# An antibody Fv against bacterial translation initiation factor IF-1

The binder covers a patch of β-strands on bacterial translation initiation factor IF-1, where aliphatic side chains lie between loops bearing charged and polar groups.

Target sequence: MSKEDVIEVQGKVIEVLPYQSYRVELEKSGAQIIAYPSGKMRIKSIKIIEGDSVKVEISPYDLTKGRIVWRDKN

Starting Fv: VH: EVQLVESGPALVKPTQTLTLTCSFSGFSLSSGIVVVSWIRQPPGKALEWLALILIVDDLTYITYSSSLKTRLTISKDTSKSQVVLTMTNMDPVDTATYYCARVYPDLETKTSYLDLWGRGTLVTVSS VL: QPVLTQPPSASGTPGQRVTISCSGSSSNIGSEDVSWYQQVPGTAPKLLIYGDSNRPSGVPDRFSGSKSATSASLAISGLQSEDEADYYCAAPDKDRGEFQVFGGGTKLTVL

Modelled complex:
Amino acid sequence: MSKEDVIEVQGKVIEVLPYQSYRVELEKSGAQIIAYPSGKMRIKSIKIIEGDSVKVEISPYDLTKGRIVWRDKN
Amino acid sequence: EVQLVESGPALVKPTQTLTLTCSFSGFSLSSGIVVVSWIRQPPGKALEWLALILIVDDLTYITYSSSLKTRLTISKDTSKSQVVLTMTNMDPVDTATYYCARVYPDLETKTSYLDLWGRGTLVTVSS
Amino acid sequence: QPVLTQPPSASGTPGQRVTISCSGSSSNIGSEDVSWYQQVPGTAPKLLIYGDSNRPSGVPDRFSGSKSATSASLAISGLQSEDEADYYCAAPDKDRGEFQVFGGGTKLTVL
């Protein structure tokens, strides 16, 4: 997977939203983004709750949503 | 209150390198997601997208027009609130008004768009 | 050649309704949001429509945008003389890897 296609950032889930979406606060800036679990995370039925630390991929082609690719239970 | 202003030379000779600066105010390069795009418009012709820089949490992503990417470099200077575009090997066909613009990621409508444009700076390339 | 195809010109008389088309493909308009920009001669472009059909604050409701399949349309009802301008559609293009591709622009003349 090329880094030219996405940015990976750390964030914290601050709200669980409908339709398997989440509001994530980015670690360094405090900016908020809406993020969705990756297909792999959905297949593994990984539950994401408020307070979880996540790694989010952001694509320049859709700046309004991120893709959650990793979850820590912090 | 948020503003972008382009600056640079009005006249460039063929083969020279063009350096343009986009200065902005009313927001910080370190405040969340910042996206700046460069667009040009030859006199009497259509808009042409050149480059984009995305800045998120100290990380950057840069992409260029596929036809011009070997000639373009974009960078940032956070301390001066500036984005810089460099274009090498200028030719008379590169004569255009150059714009910088902000890409606003609208979370409510889940779309992004060029919501603020600089006034543009005309660059003439003549021998 | 622009990636998005617009008619090079359009015209109408005050009070009429005018539409401007924008034809693309599945890699841009068919899968991505369309925006429209108005450019009064001698000035920078200005956002007119975003997200296919949304108007930013300050844009009159006589401007409307729509999209069907791989084509987008800008409609201007109640045409006024100050609407004389160039109009550009834009969208990302996934296959080209480009953040924005623009239409060739449409020069609207108010008669």
């Amino acid at each position: 997977m090329s880094k030219e296609d996405v940015i990976e950032v750390q964030g914290k889930v601050i709200e669980v939203l409908p339709y398997q979406s989440y509001r994530v606060e980015l670690e360094k800036s405090g900016a908020q983004i809406i993020a969705y679990p990756s297909g792999k995370m959905r297949i593994k039925s990984i539950k994401i709750i408020e307070g979880d630390s996540v790694k989010v991929e952001i694509s320049p082609y859709d700046l309004t949503k991120g893709r959650i690719v990793w979850r820590d239970k912090n | 209150e948020v503003q972008l202003v382009e600056s640079g030379p009005a006249l460039v000779k063929p083969t020279q390198t063009l350096t343009l600066t986009c200065s902005f105010s009313g927001f910080s390069l370190s405040s969340g997601i910042v996206v700046v795009s460069w667009i040009r418009q030859p006199p009497g012709k259509a808009l042409e997208w050149l480059a984009l820089i995305l800045i998120v949490d100290d990380l950057t992503y840069i992409t260029y027009s596929s036809s011009l990417k070997t000639r373009l470099t974009i960078s940032k200077d956070t301390s001066k609130s500036q984005v810089v575009l460099t274009m090498t090997n200028m030719d008379p066909v590169d004569t255009a008004t150059y714009y910088c613009a902000r890409v606003y990621p609208d979370l409510e409508t889940k779309t992004s768009y060029l919501d603020l444009w600089g006034r543009g700076t005309l660059v003439t390339v003549s021998s | 050649q622009p990636v998005l195809t617009q008619p090079p010109s359009a015209s109408g008389t005050p009070g009429q309704r005018v539409t401007i088309s924008c034809s693309g493909s599945s890699s841009n308009i068919g899968s991505e949001d369309v925006s429209w920009y108005q450019q009064v001669p001698g000035t920078a472009p200005k956002l007119l429509i975003y997200g296919d059909s949304n108007r930013p604050s300050g844009v009159p409701d006589r401007f409307s945008g729509s999209k069907s399949a791989t084509s987008a349309s800008l409609a201007i009802s109640g045409l006024q003389s100050e609407d004389e301008a160039d109009y550009y559609c834009a969208a990302p293009d996934k296959d080209r890897g480009e953040f924005q591709v623009f239409g060739g622009g449409t020069k609207l003349t108010v008669l």

Binder residues carry the prefix VH or VL and are numbered sequentially along each chain; unprefixed residues belong to the target. All structures and outcomes here are computed predictions, not measurements.

## CDR-H2 and the neighbouring loops

Trial 1 makes VH Y61M and VL G97R in the starting design, the first baseline. The tyrosine rests on target D5, I7 and P60; the glycine grazes target Y61. Predicted affinity stands above the baseline's, and both changes carry forward. Methionine keeps the tyrosine's partners, while arginine gains a salt bridge to D5 and a backbone hydrogen bond to target Y61. Charge pairing plausibly helps, though neither change is isolated.

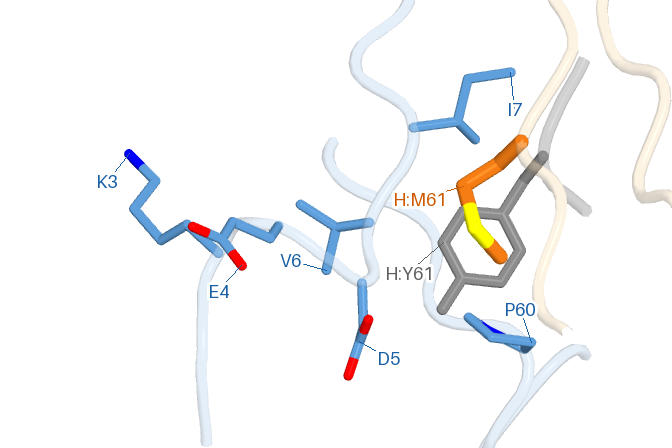
VH Y61M beside target D5, I7 and P60, with the old side chain gray, the new one orange and target residues blue. The close-ups each come from a single predicted structure, whose polar contacts are dashed; the description keeps to bonds found in a majority of the models.

Trial 2 combines VH V56F, VH L59I and VH P105Y. The valine contacts I7, V9 and I58, the leucine I7, and the proline L63. As modeled, the combination appears to impair binding severely. No reliable pose emerges, so crowding by the new rings is only a conjecture.

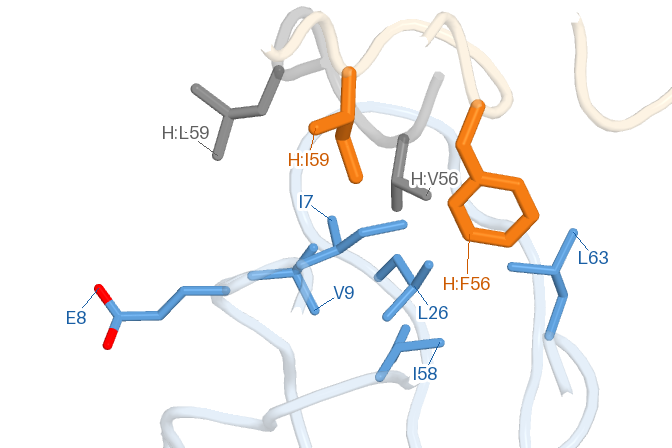
VH V56F and VH L59I with target I7, V9 and I58.

Trial 3 introduces VH L59W, VH V103M and VH K110L. The leucine lies against I7, the valine against L63, and the lysine skims Y36 and T64. Relative to the baseline, the predicted interaction becomes much weaker. Tryptophan adds packing and a hydrogen bond at E8, and the new leucine meets T64 and K65, but methionine largely withdraws from L63. These contacts, mostly gains, do not explain the loss.

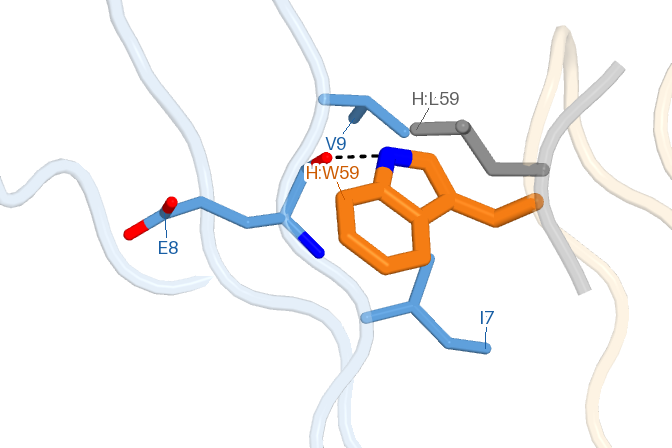
VH L59W with target I7, E8 and V9.

Trial 4 makes VH G32D, VH D57N and VL R97M. The glycine brushes S29 and A31, the aspartate hydrogen-bonds to the E27–S29 backbone, and the arginine pairs with D5. Computed affinity falls far below the baseline's. VH D32 remains peripheral, asparagine loses K28, and methionine trades the salt bridge for packing on target Y61. A carboxylate may suit the E27–S29 loop better than an amide does.

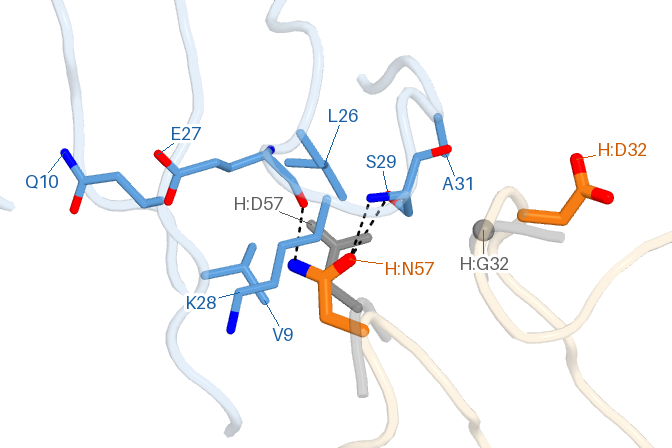
VH D57N and VH G32D with target E27, K28, S29 and A31.

Trial 5 pairs VH L107G with VL R97K, replacing a leucine against T64 and the arginine bonded to target D5 and Y61. The pair appears to impair modeled binding. Glycine hardly reaches T64, and lysine, although positive, lies on target Y61 without bridging to D5. Either loss could be responsible.

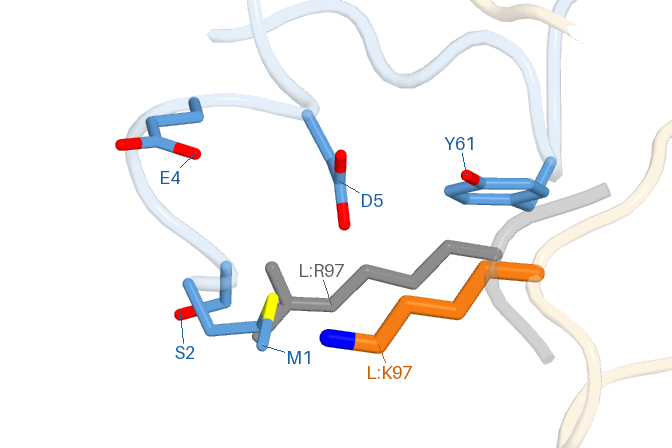
VL R97K with target E4, D5 and Y61.

## Around the hydrophobic centre

Trial 6 makes VH L54F and VH L59M. Both leucines touch I7, and the first also touches L63. The predicted interaction is weaker than the baseline's. Phenylalanine adds I58 and methionine adds V9, but VL R97 loses its salt bridge. Extra bulk here may shift the fit elsewhere.

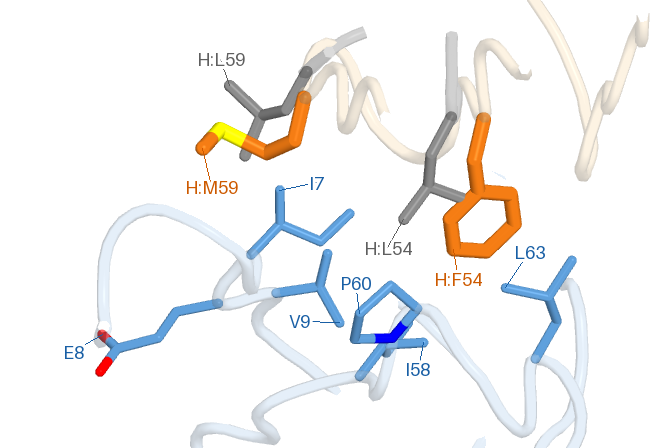
VH L54F and VH L59M with target I7, V9, I58 and L63.

Trial 7 brings VH S30T, VH D106Y and VH T111D to positions with only glancing contacts, the first with S29 and the others with T64. Expected affinity stands below the baseline's. None of the replacements engages firmly, while VH P105 leaves L63 and VL R97 loses its hydrogen bond to target Y61. The cost may therefore be indirect.

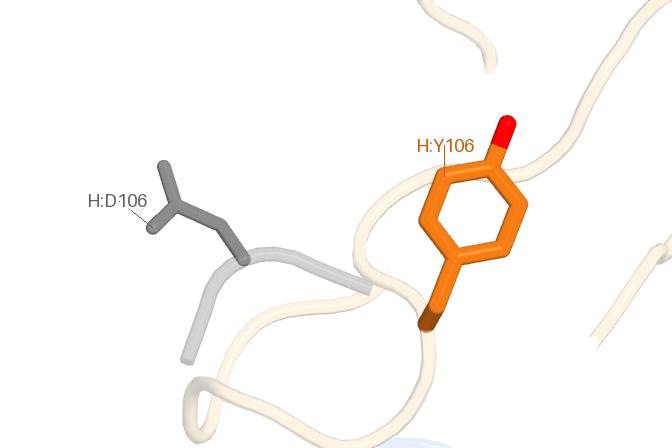
VH D106Y, with the old binder laid onto the new pose and no target residue near enough to draw.

Trial 8 combines VH L54M, VH L59K and VL R97V, replacing the leucines on I7 and the arginine paired with D5. Modeled binding appears essentially unaffected, and the baseline stays. Methionine spreads across I7, I58, S59, P60 and L63, lysine hydrogen-bonds to the E8 backbone, and valine meets target Y61. These gains may offset the missing salt bridge.

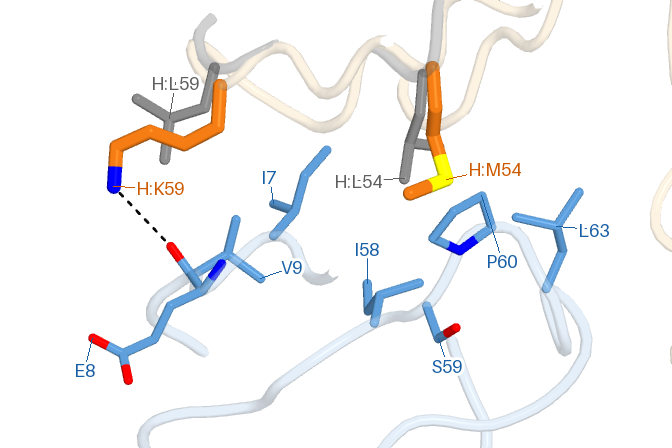
VH L54M and VH L59K with target I7, E8, I58 and P60.

## The target loops at K28 and Y61

Trial 9 makes VH I33M, VL K94R and the reversion VH M61Y. The isoleucine grazes target L26, I33 and I58, the lysine grazes M1, and the methionine covers D5, I7 and P60. The predicted interaction grows stronger, and this design becomes the baseline. VH M33 remains loosely engaged, tyrosine resumes its contacts, and VL R94 settles against target Y61. Elsewhere, VH K110 and VH S112 gain hydrogen bonds to K65 and L63 respectively. A closer hold on this loop probably contributes.

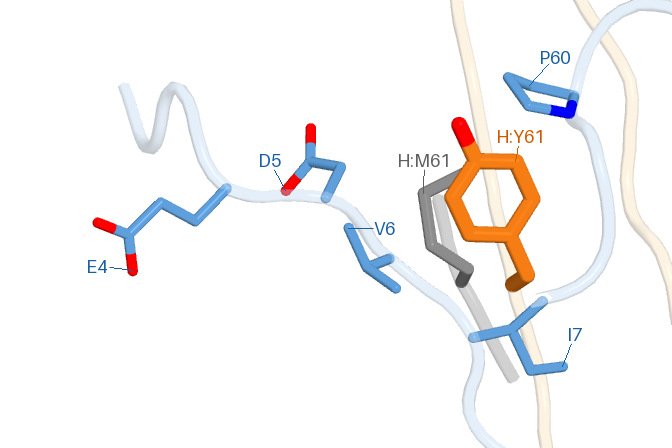
VH M61Y with target D5, I7 and P60.

Trial 10 introduces VH D57S, VH T111V and VL R94G. The aspartate grips L26–S29, the threonine skims D62 and T64, and the arginine lies on target Y61. Predicted affinity drops far below the baseline's. Serine keeps bonds to E27 and S29 but loses L26 and K28, valine stays marginal, and glycine has no lasting contact. The recent bonds to K65 and L63 also vanish, so both target loops seem less securely held.

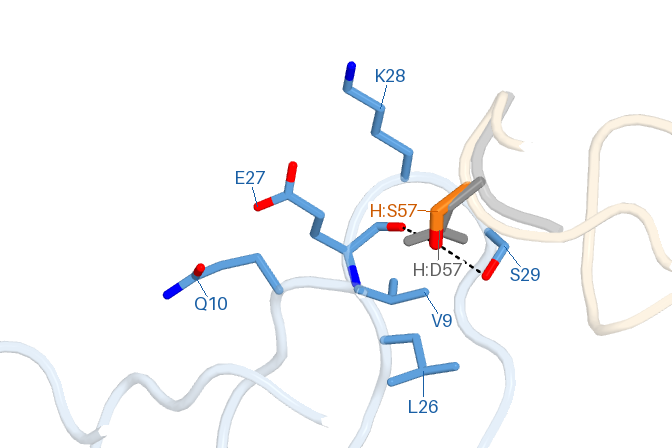
VH D57S with target L26, E27, K28 and S29.

## CDR-H3 and the light-chain edge

Trial 11 pairs VH L107F with VH T111V. The leucine now contacts target Q32, I33 and T64; the threonine only brushes D62 and T64. In the model, binding appears greatly impaired. Phenylalanine exchanges Q32 for I34, valine adds nothing, and hydrogen bonds to E27, L63 and K65 disappear. The ring may displace CDR-H3, although VH T111V, shared with trial 10, is also suspect.

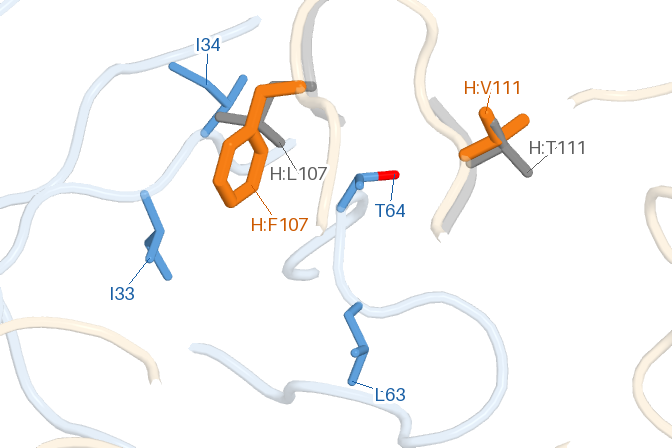
VH L107F and VH T111V with target I33, I34 and T64, the old binder laid onto the new pose.

Trial 12 makes VH L107W and VH K110H, replacing the same leucine and the lysine whose backbone bonds to K65. The computed interaction is much weaker than the baseline's. Tryptophan adds A31, and histidine keeps K65 while reaching I34 and T64, but VH P105 leaves L63. The contacts hardly account for so large a loss; bulky rings may strain the loop.

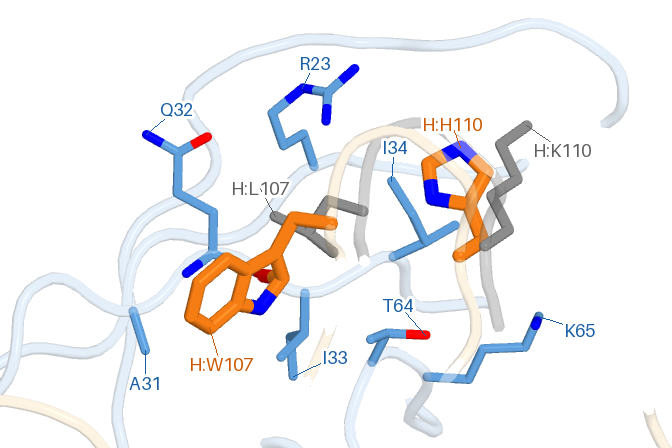
VH L107W and VH K110H with target A31–I34, T64 and K65.

Trial 13 combines VH Y61D, VH L107I and VL F99L. The tyrosine covers D5, I7 and P60, the leucine Q32, I33 and T64, and the phenylalanine L63. Predicted affinity stands about level with that of the baseline, which is retained. Isoleucine meets I34 and the new leucine meets target P60 and Y61, while aspartate sits near the like-charged D5. New packing and repulsion may cancel.

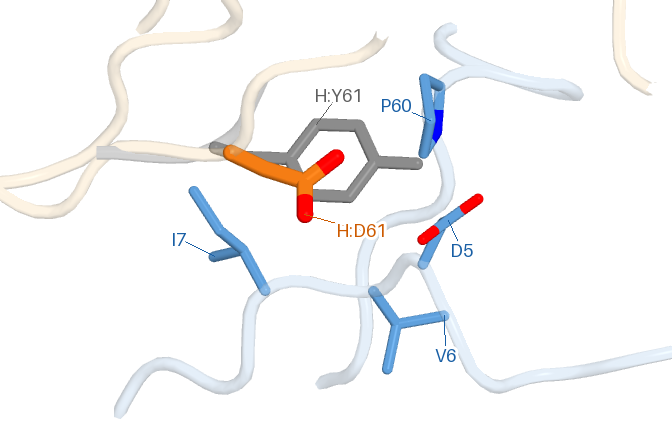
VH Y61D with target D5, I7 and P60.

Trial 14 makes VH L107I, VL E32F and VL F99W. The leucine contacts Q32, I33 and T64, the glutamate grazes target Y61, and the phenylalanine rests on L63. Together the changes appear to enhance modeled binding, and all enter the baseline. Isoleucine lies along Q32–I34, both new rings meet target Y61, and VH E108 gains a salt bridge to R23. Enclosing the tyrosine and fitting the strand may both help, but their shares cannot be separated.

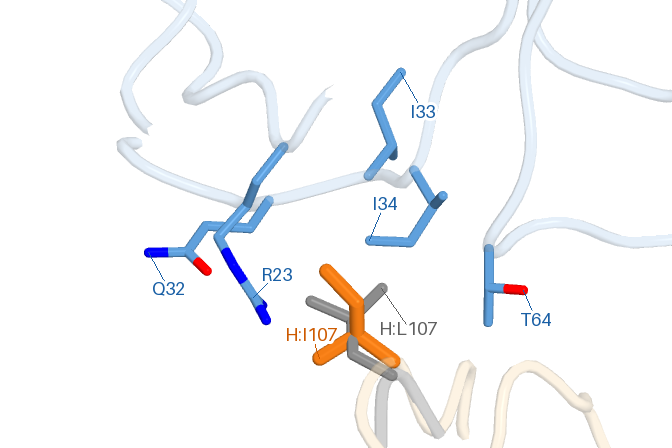
VH L107I with target R23, Q32, I33 and I34.

Trial 15 introduces VH K110V, VL P92M and VL R97G. The lysine holds I34 and K65, the proline touches target Y61, and the arginine now merely skims target E4 and Y61. Relative to the baseline, the predicted interaction is far weaker. Methionine and glycine both engage target Y61, but valine loses the lysine's hold, VH I107 leaves Q32 and I33, and the R23 salt bridge breaks. A loosened CDR-H3 is the likely cause.

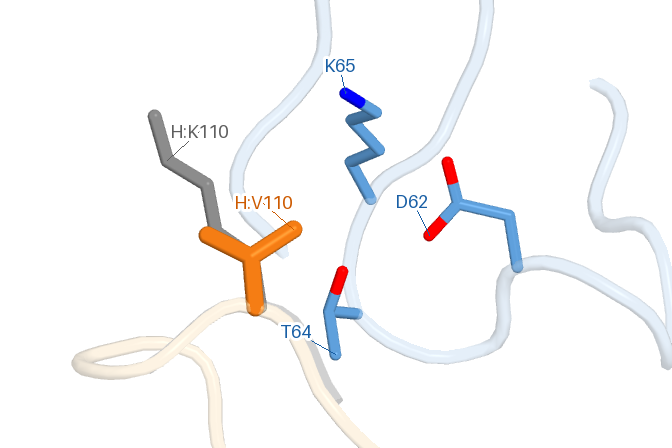
VH K110V with target D62, T64 and K65, the old binder laid onto the new pose.

## The whole interface

The best design comes from trial 14 and is predicted to bind far better than the start. It carries VH I33M, VH L107I, VL E32F, VL K94R, VL G97R and VL F99W.

Final Fv: VH: EVQLVESGPALVKPTQTLTLTCSFSGFSLSSGMVVVSWIRQPPGKALEWLALILIVDDLTYITYSSSLKTRLTISKDTSKSQVVLTMTNMDPVDTATYYCARVYPDIETKTSYLDLWGRGTLVTVSS VL: QPVLTQPPSASGTPGQRVTISCSGSSSNIGSFDVSWYQQVPGTAPKLLIYGDSNRPSGVPDRFSGSKSATSASLAISGLQSEDEADYYCAAPDRDRREWQVFGGGTKLTVL

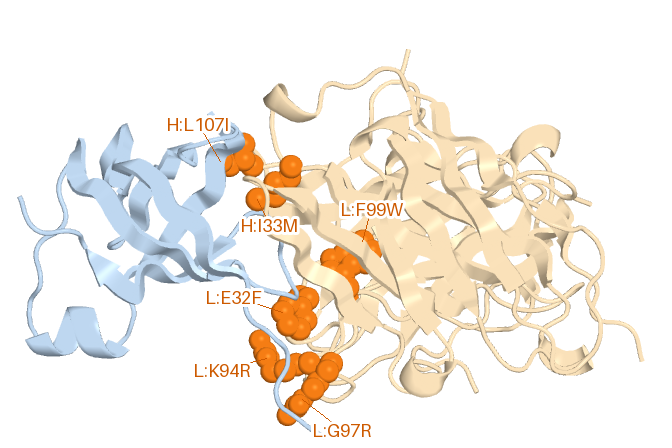
The final complex, with the target pale blue, the binder pale orange and side chains that differ from the start as orange spheres.

The predictions favor a hydrophobic centre of moderate bulk: VH V35, VH L54, VH L59 and VH P105 over target I7, I58 and L63, with VH Y61 covering D5, I7 and P60. At one edge they favor acidic side chains, VH D57 to hydrogen-bond with E27–S29 and VH D58 to pair with K28. In CDR-H3 they favor aliphatic VH I107 along Q32–I34, VH E108 opposite R23, and VH K110 against I34 and K65. Target Y61 is best surrounded by the broad faces of VL F32, VL P92, VL R94 and VL W99, whereas the salt bridge to D5 appears dispensable.

Because the changes come in groups, the cautions are inferences. The predictions disfavor replacing VH D57 or VH K110, putting glycine at VH 107, and introducing aromatic rings at VH 54, 56, 59, 105 or 107. Added local packing seldom pays in these models when established contacts elsewhere are lost.